The target is the toxin CcdB from Caulobacteraceae.

Target sequence: MVIRQFDLFANPSPRSRDEAPYIVVLQSHHAGDLPTIVVAPVYRRETFEVLTRLSVAIESRGHSLVVSIPELVAINIALLHRRSGSLAEHEDAIRRALDRLFTGF

Starting binder sequence: SSPEADREFDELIEGVKQALARPMDAGDPEETKRELKTYIEQIKELLKKYGGELTARQKKILRTRLTFLGFKLDIMRKN

Backbone model:
Amino acid sequence: MVIRQFDLFANPSPRSRDEAPYIVVLQSHHAGDLPTIVVAPVYRRETFEVLTRLSVAIESRGHSLVVSIPELVAINIALLHRRSGSLAEHEDAIRRALDRLFTGF
Amino acid sequence: SSPEADREFDELIEGVKQALARPMDAGDPEETKRELKTYIEQIKELLKKYGGELTARQKKILRTRLTFLGFKLDIMRKN
Repeated sequence: MVIRQFDLFANPSPRSRDEAPYIVVLQSHHAGDLPTIVVAPVYRRETFEVLTRLSVAIESRGHSLVVSIPELVAINIALLHRRSGSLAEHEDAIRRALDRLFTGF
Repeated sequence: SSPEADREFDELIEGVKQALARPMDAGDPEETKRELKTYIEQIKELLKKYGGELTARQKKILRTRLTFLGFKLDIMRKN
């Protein structure tokens, strides 16, 4: 399976899935041999209170979502089971939030 | 909200923040899982005890933290 940056997958966590239905791939596909991949949780907007310059509010498929960039994490790539779309059309906002996280600007 | 509920909320959120700021691989994985489980249960107990006294905003913050604690715990567990 080819995994692309900004691909949207079902959240593999039963405890968090109701509030955060997806995870988004933040890592470039050039790292295809690695056993892990960097993702961030994607929350339903109505369940997410902590909006900051590091949160990316998105409208997608009739739903309001929030990508929580500060909560990025490397997970085992085997946890990526079901692709549910892509947030590539929002890459500028996600890249800006990543820049803010890593550089402070 | 009441002064007691606000104080308990503030103390718990500060503890959760410090726990989440620690790197996931900075120590014993079983100790990390135990800490995450402890905070999950403390959030649930606070909501049970003070649910009628906390503001809607405070409850939403607790649920967001609960969600991420659960996420971290689940991605650390063995299947």

All structures and binding outcomes here come from a prediction model, and none has been measured.

## Variant 1: position 67

The first edit is T to Q at position 67, in the binder's third helix, where threonine rests against target S16, E19 and Y43. Predicted binding is far weaker, so the starting design stays. The model cannot place this variant reliably, which leaves no contacts to explain why the longer side chain fares so poorly in this sequence.

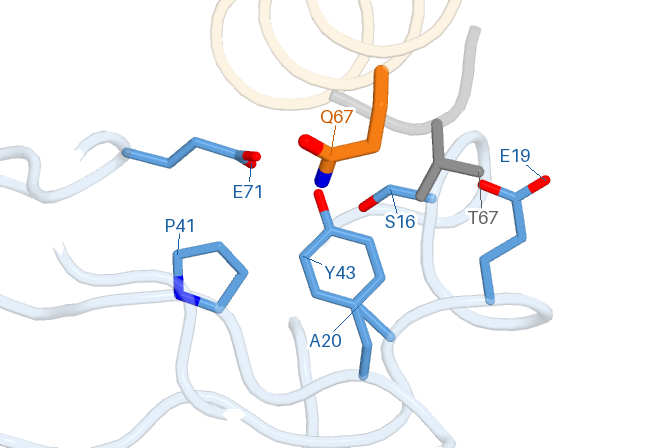
T to Q at position 67, with the old side chain in gray, the new one in orange and target residues, including S16, E19 and Y43, in blue. Dashes in these pictures mark polar contacts in a single prediction; a bond that most other predictions lack is treated as absent in the text.

## Variant 2: position 64

A turn earlier in the helix comes T to F at position 64. The threonine hydrogen bonds to the backbone of target T47 and touches F48. The edit is computed to be unfavorable and is dropped. Phenylalanine lies against target Y43, F48 and E49 but has no hydroxyl, and its added surface probably fails to repay the lost hydrogen bond.

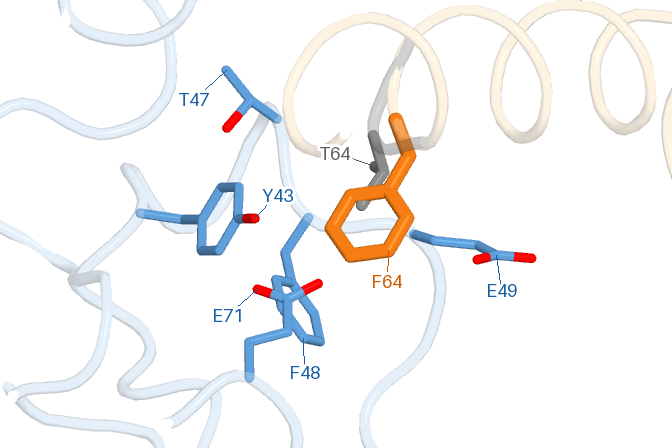
T to F at position 64, near target Y43, T47, F48 and E49.

## Variant 3: position 74

D to M at position 74 replaces a third-helix aspartate nestled against the target loop from S13 to R15. It hydrogen bonds to S13 and the R15 backbone, and forms a salt bridge with R15. The edit is predicted to destabilize the complex severely, so D74 stays. No dependable binding geometry emerges, plausibly because methionine can supply neither the charge nor those hydrogen bonds.

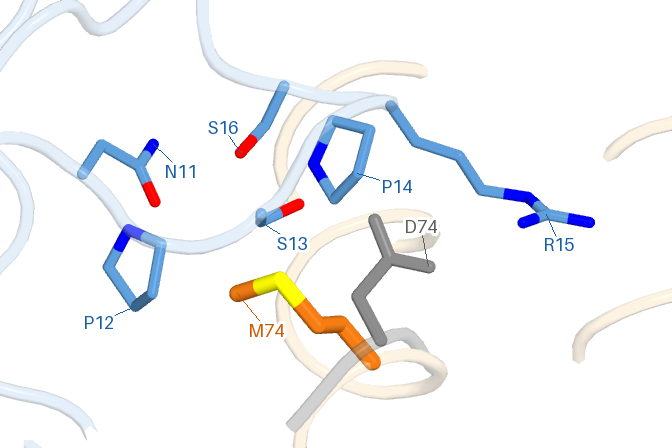
D to M at position 74, overlaid on the earlier design's pose beside target S13, P14 and R15.

## Variant 4: position 77

Near the end of the third helix, R to E at position 77 reverses the charge of a residue lying close to target R15. Predicted binding is far stronger, and this becomes the best design so far. Glutamate forms a salt bridge with R15, so the likely explanation is that repulsion between positive charges has turned into attraction. Binder N79 also gains a hydrogen bond to the backbone of target N76, which may contribute.

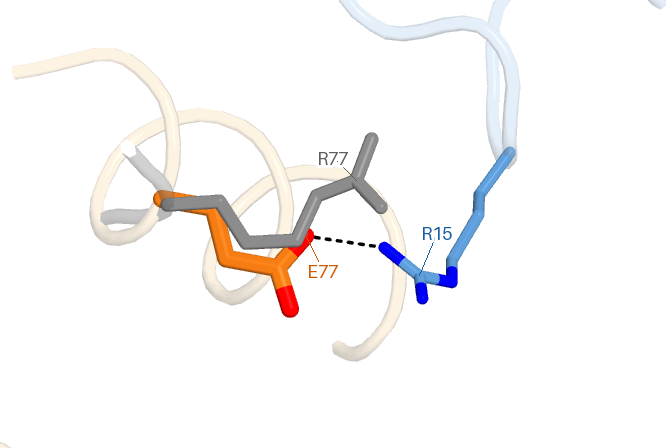
R to E at position 77, beside target R15.

## Variant 5: position 71

With E77 in place, the next edit is F to Y at position 71. This third-helix ring sits among target N11, S13, I23, P41 and V73. The result is computed to be highly unfavorable, and phenylalanine is retained. The variant's placement is too uncertain to read contacts from. One possibility is that this partly nonpolar pocket fits phenylalanine closely and cannot accommodate an added hydroxyl.

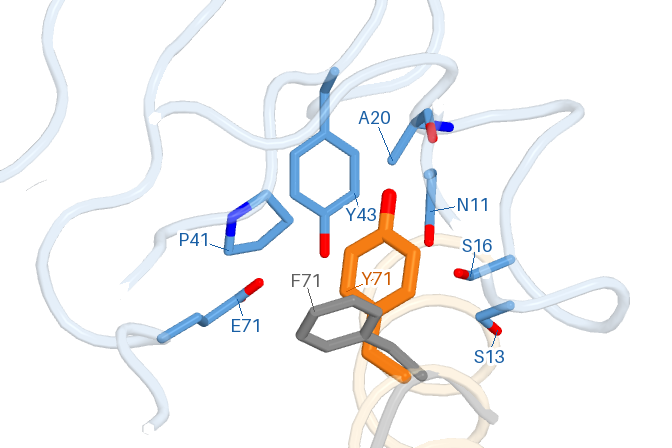
F to Y at position 71, overlaid on the earlier design's pose near target N11, S13 and P41.

## Variant 6: position 68

F to Q at position 68 changes another third-helix ring, this one leaning on target E71. The edit is predicted to stabilize the complex and joins E77 in the best design so far. Glutamine keeps the contact with target E71 and adds a hydrogen bond to it. An amide can donate to a carboxylate, which probably makes it a better neighbor for this acid than a hydrophobic ring.

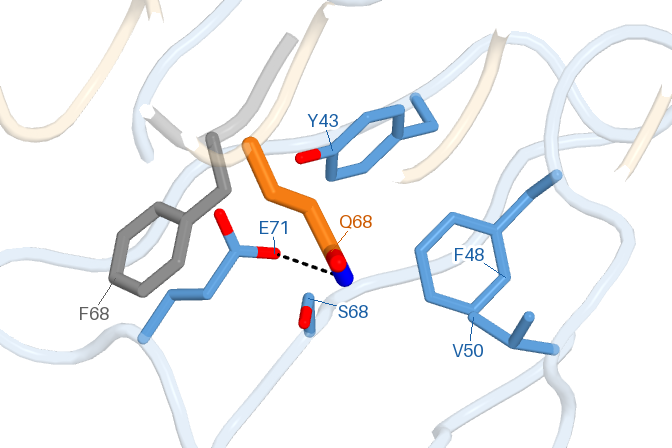
F to Q at position 68, near target Y43, F48 and E71.

## Variant 7: position 25

D to E at position 25 lengthens an acid in a binder loop that has no lasting contact with the target. Predicted binding is essentially unchanged, and D25 stays. Glutamate finds no regular partner either, as might be expected of a conservative edit outside the contact surface.

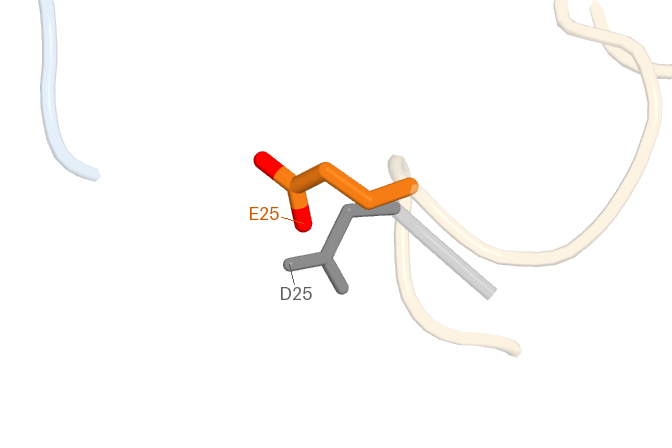
D to E at position 25, with no target residue near enough to show.

## Variant 8: position 78

At the end of the third helix, K to L at position 78 replaces a lysine touching target P12, P14 and L79. This is computed to be favorable, and the best design so far now carries Q68, E77 and L78. Leucine touches target P12 and L79 but no longer P14. The benefit therefore seems to come from the kind of contact, with a hydrophobic side chain suiting this nonpolar patch better than a charged one.

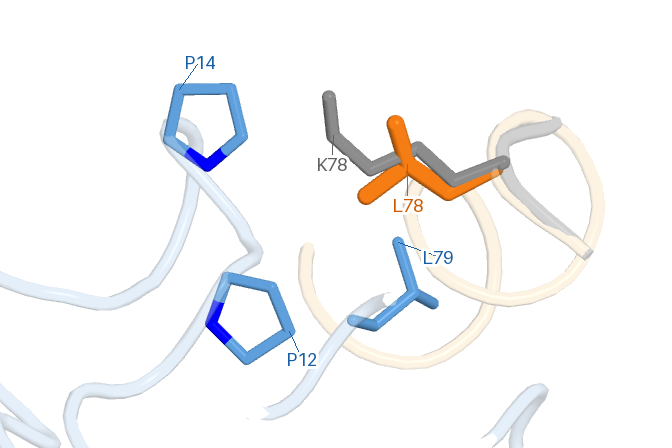
K to L at position 78, beside target P12, P14 and L79.

## Variant 9: position 65

R to V at position 65 shortens a third-helix side chain that rests on target V50. The edit is computed to be roughly neutral and is not kept. Valine only grazes target L51. Binder K60 loses its salt bridge to target E49 while gaining contact with F48, and binder T64 loses touch with target V50. These shifts may offset one another or simply matter little.

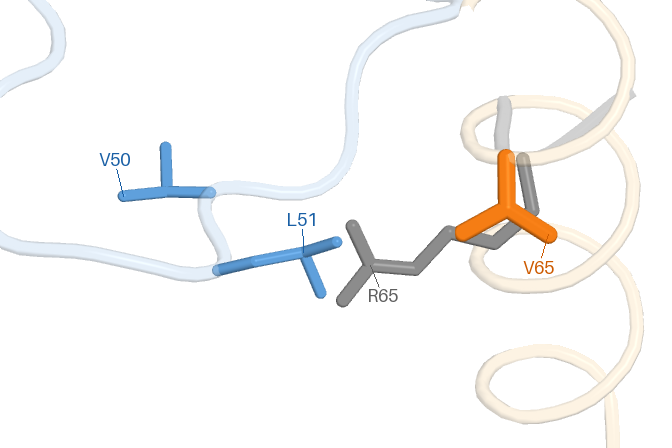
R to V at position 65, near target V50 and L51.

## Variant 10: position 64

Next is T to R at position 64. In the best design so far, threonine hydrogen bonds to the backbone of target T47 and E49 and touches F48 and V50. Predicted binding is weaker, so T64 remains.

Arginine does find partners, hydrogen bonding to target Y43 and S68, touching Y43 and F48, and forming a salt bridge with E71. However, the backbone hydrogen bonds disappear, and binder R57 and I61 let go of target E49, at the cost of the R57 salt bridge. As with phenylalanine, a large side chain seems a poor trade for threonine's close hold on this loop.

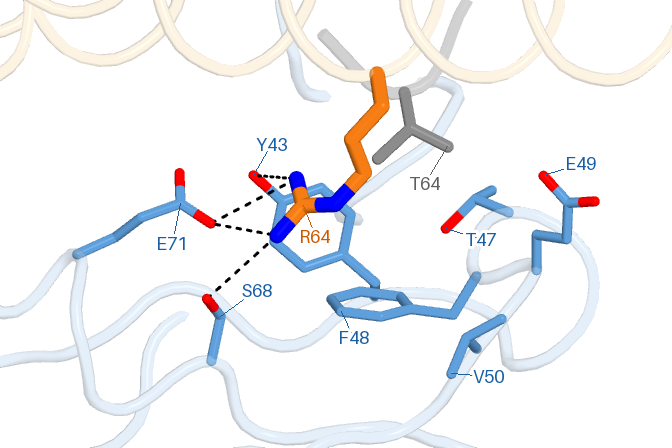
T to R at position 64, near target Y43, T47, E49, S68 and E71.

## Variant 11: position 67

T to Q at position 67 returns, now in a binder carrying Q68, E77 and L78. Threonine still touches target S16, E19 and Y43. This time predicted binding is about the same, and T67 is retained. Glutamine contacts only E19, and some contacts shift around target F48 to L51. The contrast with variant 1 suggests that the intervening edits make the interface more tolerant, though no single one can be credited.

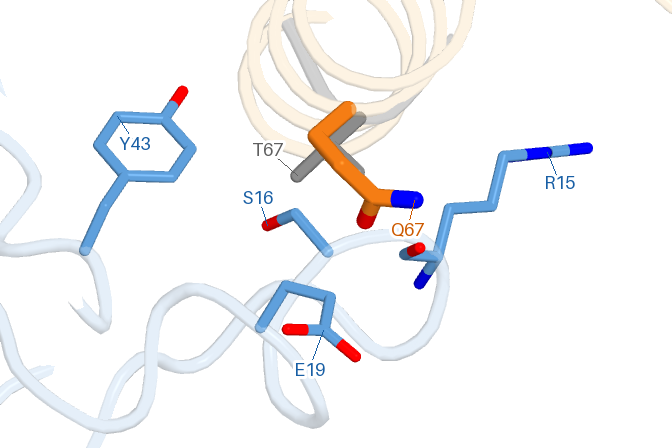
T to Q at position 67, near target R15, S16, E19 and Y43.

## Variant 12: position 74

D to G at position 74 replaces the aspartate that hydrogen bonds to target S13 and the R15 backbone and pairs with the charge of R15. Predicted binding is much weaker, and the edit is discarded. Glycine only brushes S13 and R15, and among other shifts, binder K37 ends up near the likewise positive R15. Glycine may also loosen the helix, but the similar result with methionine points to the missing carboxylate as the shared cause.

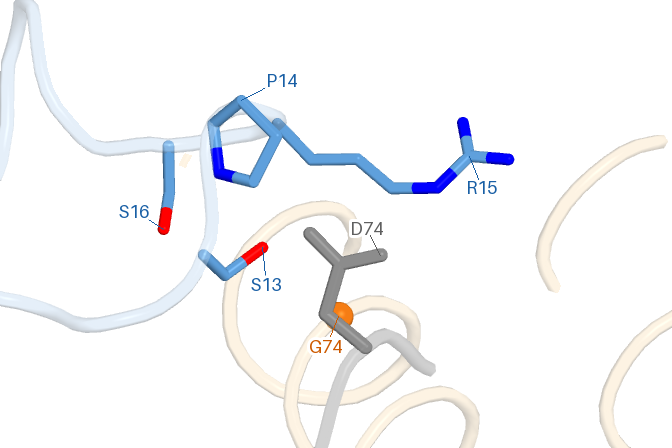
D to G at position 74, beside target S13, P14, R15 and S16.

## Variant 13: position 71

F to M at position 71 puts a flexible hydrophobic chain in place of the ring touching target N11, I23, P41 and V73. The edit is predicted to destabilize the complex, so F71 stays. Methionine keeps P41 and reaches target S16 but loses the rest. Taken with the tyrosine variant, this suggests that the pocket needs phenylalanine's shape as well as its nonpolar character.

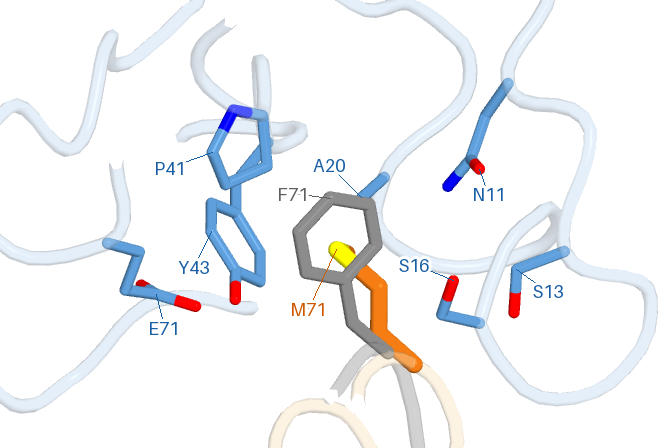
F to M at position 71, near target N11, S16 and P41.

## Variant 14: position 70

G to L at position 70 adds a side chain where the third helix only skims target S13 and R15. The computed effect is neutral, and glycine is kept. Leucine lies against R15 while binder L73 loses its own contact there, so one contact may merely replace another.

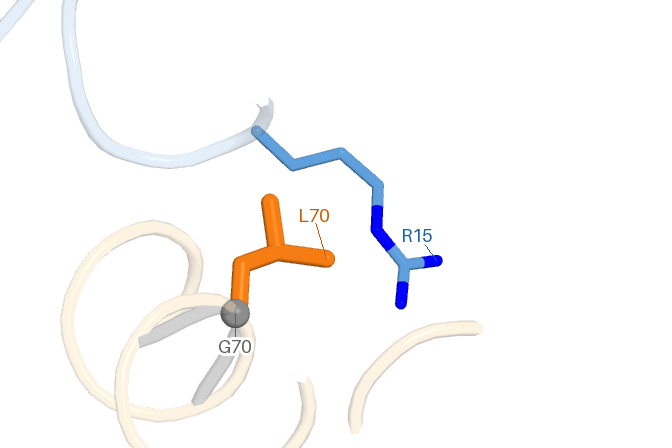
G to L at position 70, beside target R15.

## Variant 15: position 70

G to E at position 70 places an acid at the same site, where glycine has only faint contact with target S13 and R15. Predicted binding hardly changes, and G70 again stays. Glutamate touches R15 without forming a salt bridge. Binder D74 and E77 already pair with that arginine, perhaps leaving little for another acid to add.

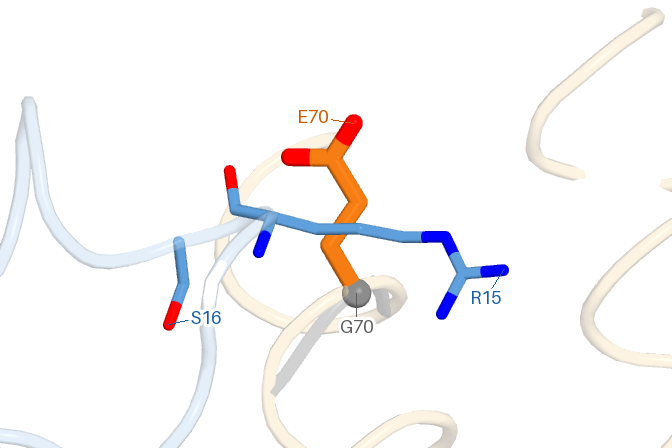
G to E at position 70, beside target R15 and S16.

## Variant 16: position 67

T to V at position 67 swaps a hydroxyl for a methyl in the side chain touching target S16, E19 and Y43. The complex is predicted to be about as stable as before, and the edit is not carried forward. Valine keeps the same neighbors, although binder I61 loses contact with target E49. The threonine hydroxyl thus appears dispensable here.

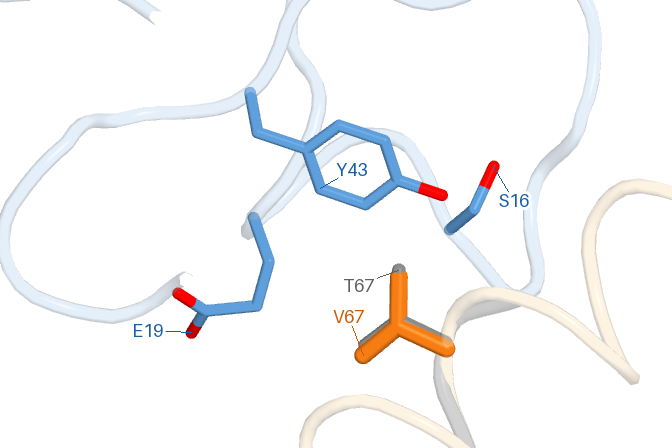
T to V at position 67, near target S16, E19 and Y43.

## Variant 17: position 39

Y to F at position 39 removes a hydroxyl from a residue in the binder's second helix that makes no persistent target contact. The edit is computed to be neutral, so Y39 remains. Phenylalanine does not engage the target either, which probably explains the indifference.

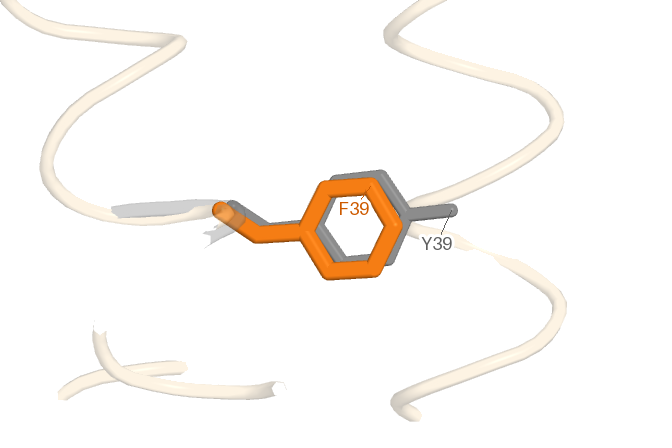
Y to F at position 39, with no target residue close enough to appear.

## The best design and what the target wants

The best design overall is variant 8, which combines R to E at position 77, F to Q at position 68 and K to L at position 78. Its predicted binding is far stronger than that of the start, and its interface is modelled with confidence.

Final binder sequence: SSPEADREFDELIEGVKQALARPMDAGDPEETKRELKTYIEQIKELLKKYGGELTARQKKILRTRLTQLGFKLDIMELN

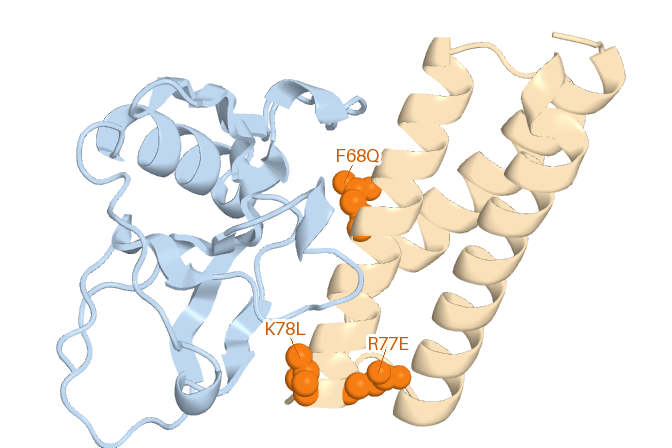
The whole final complex, with the target in pale blue, the binder in pale orange and side chains that differ from the start as orange spheres.

The predictions favor an interface carried by the binder's third helix. They prefer threonine at position 64 to hydrogen bond with the backbone of target T47 and E49, phenylalanine at 71 to sit against target I23, P41 and V73, and aspartate at 74 to hold target S13 and R15. Every replacement tried at these positions weakens predicted binding.

Around those anchors, they favor matching the local chemistry: an acid at 77 facing target R15, a hydrogen bond donor at 68 facing target E71, and a hydrophobic side chain at 78 against target P12 and L79. Once these are present, binder positions 25, 39, 65, 67 and 70 tolerate the edits tried without benefiting from them.

The predictions argue against bulky side chains at 64, an added hydroxyl or loss of the ring at 71, removal of the carboxylate at 74, and a positive charge beside target R15.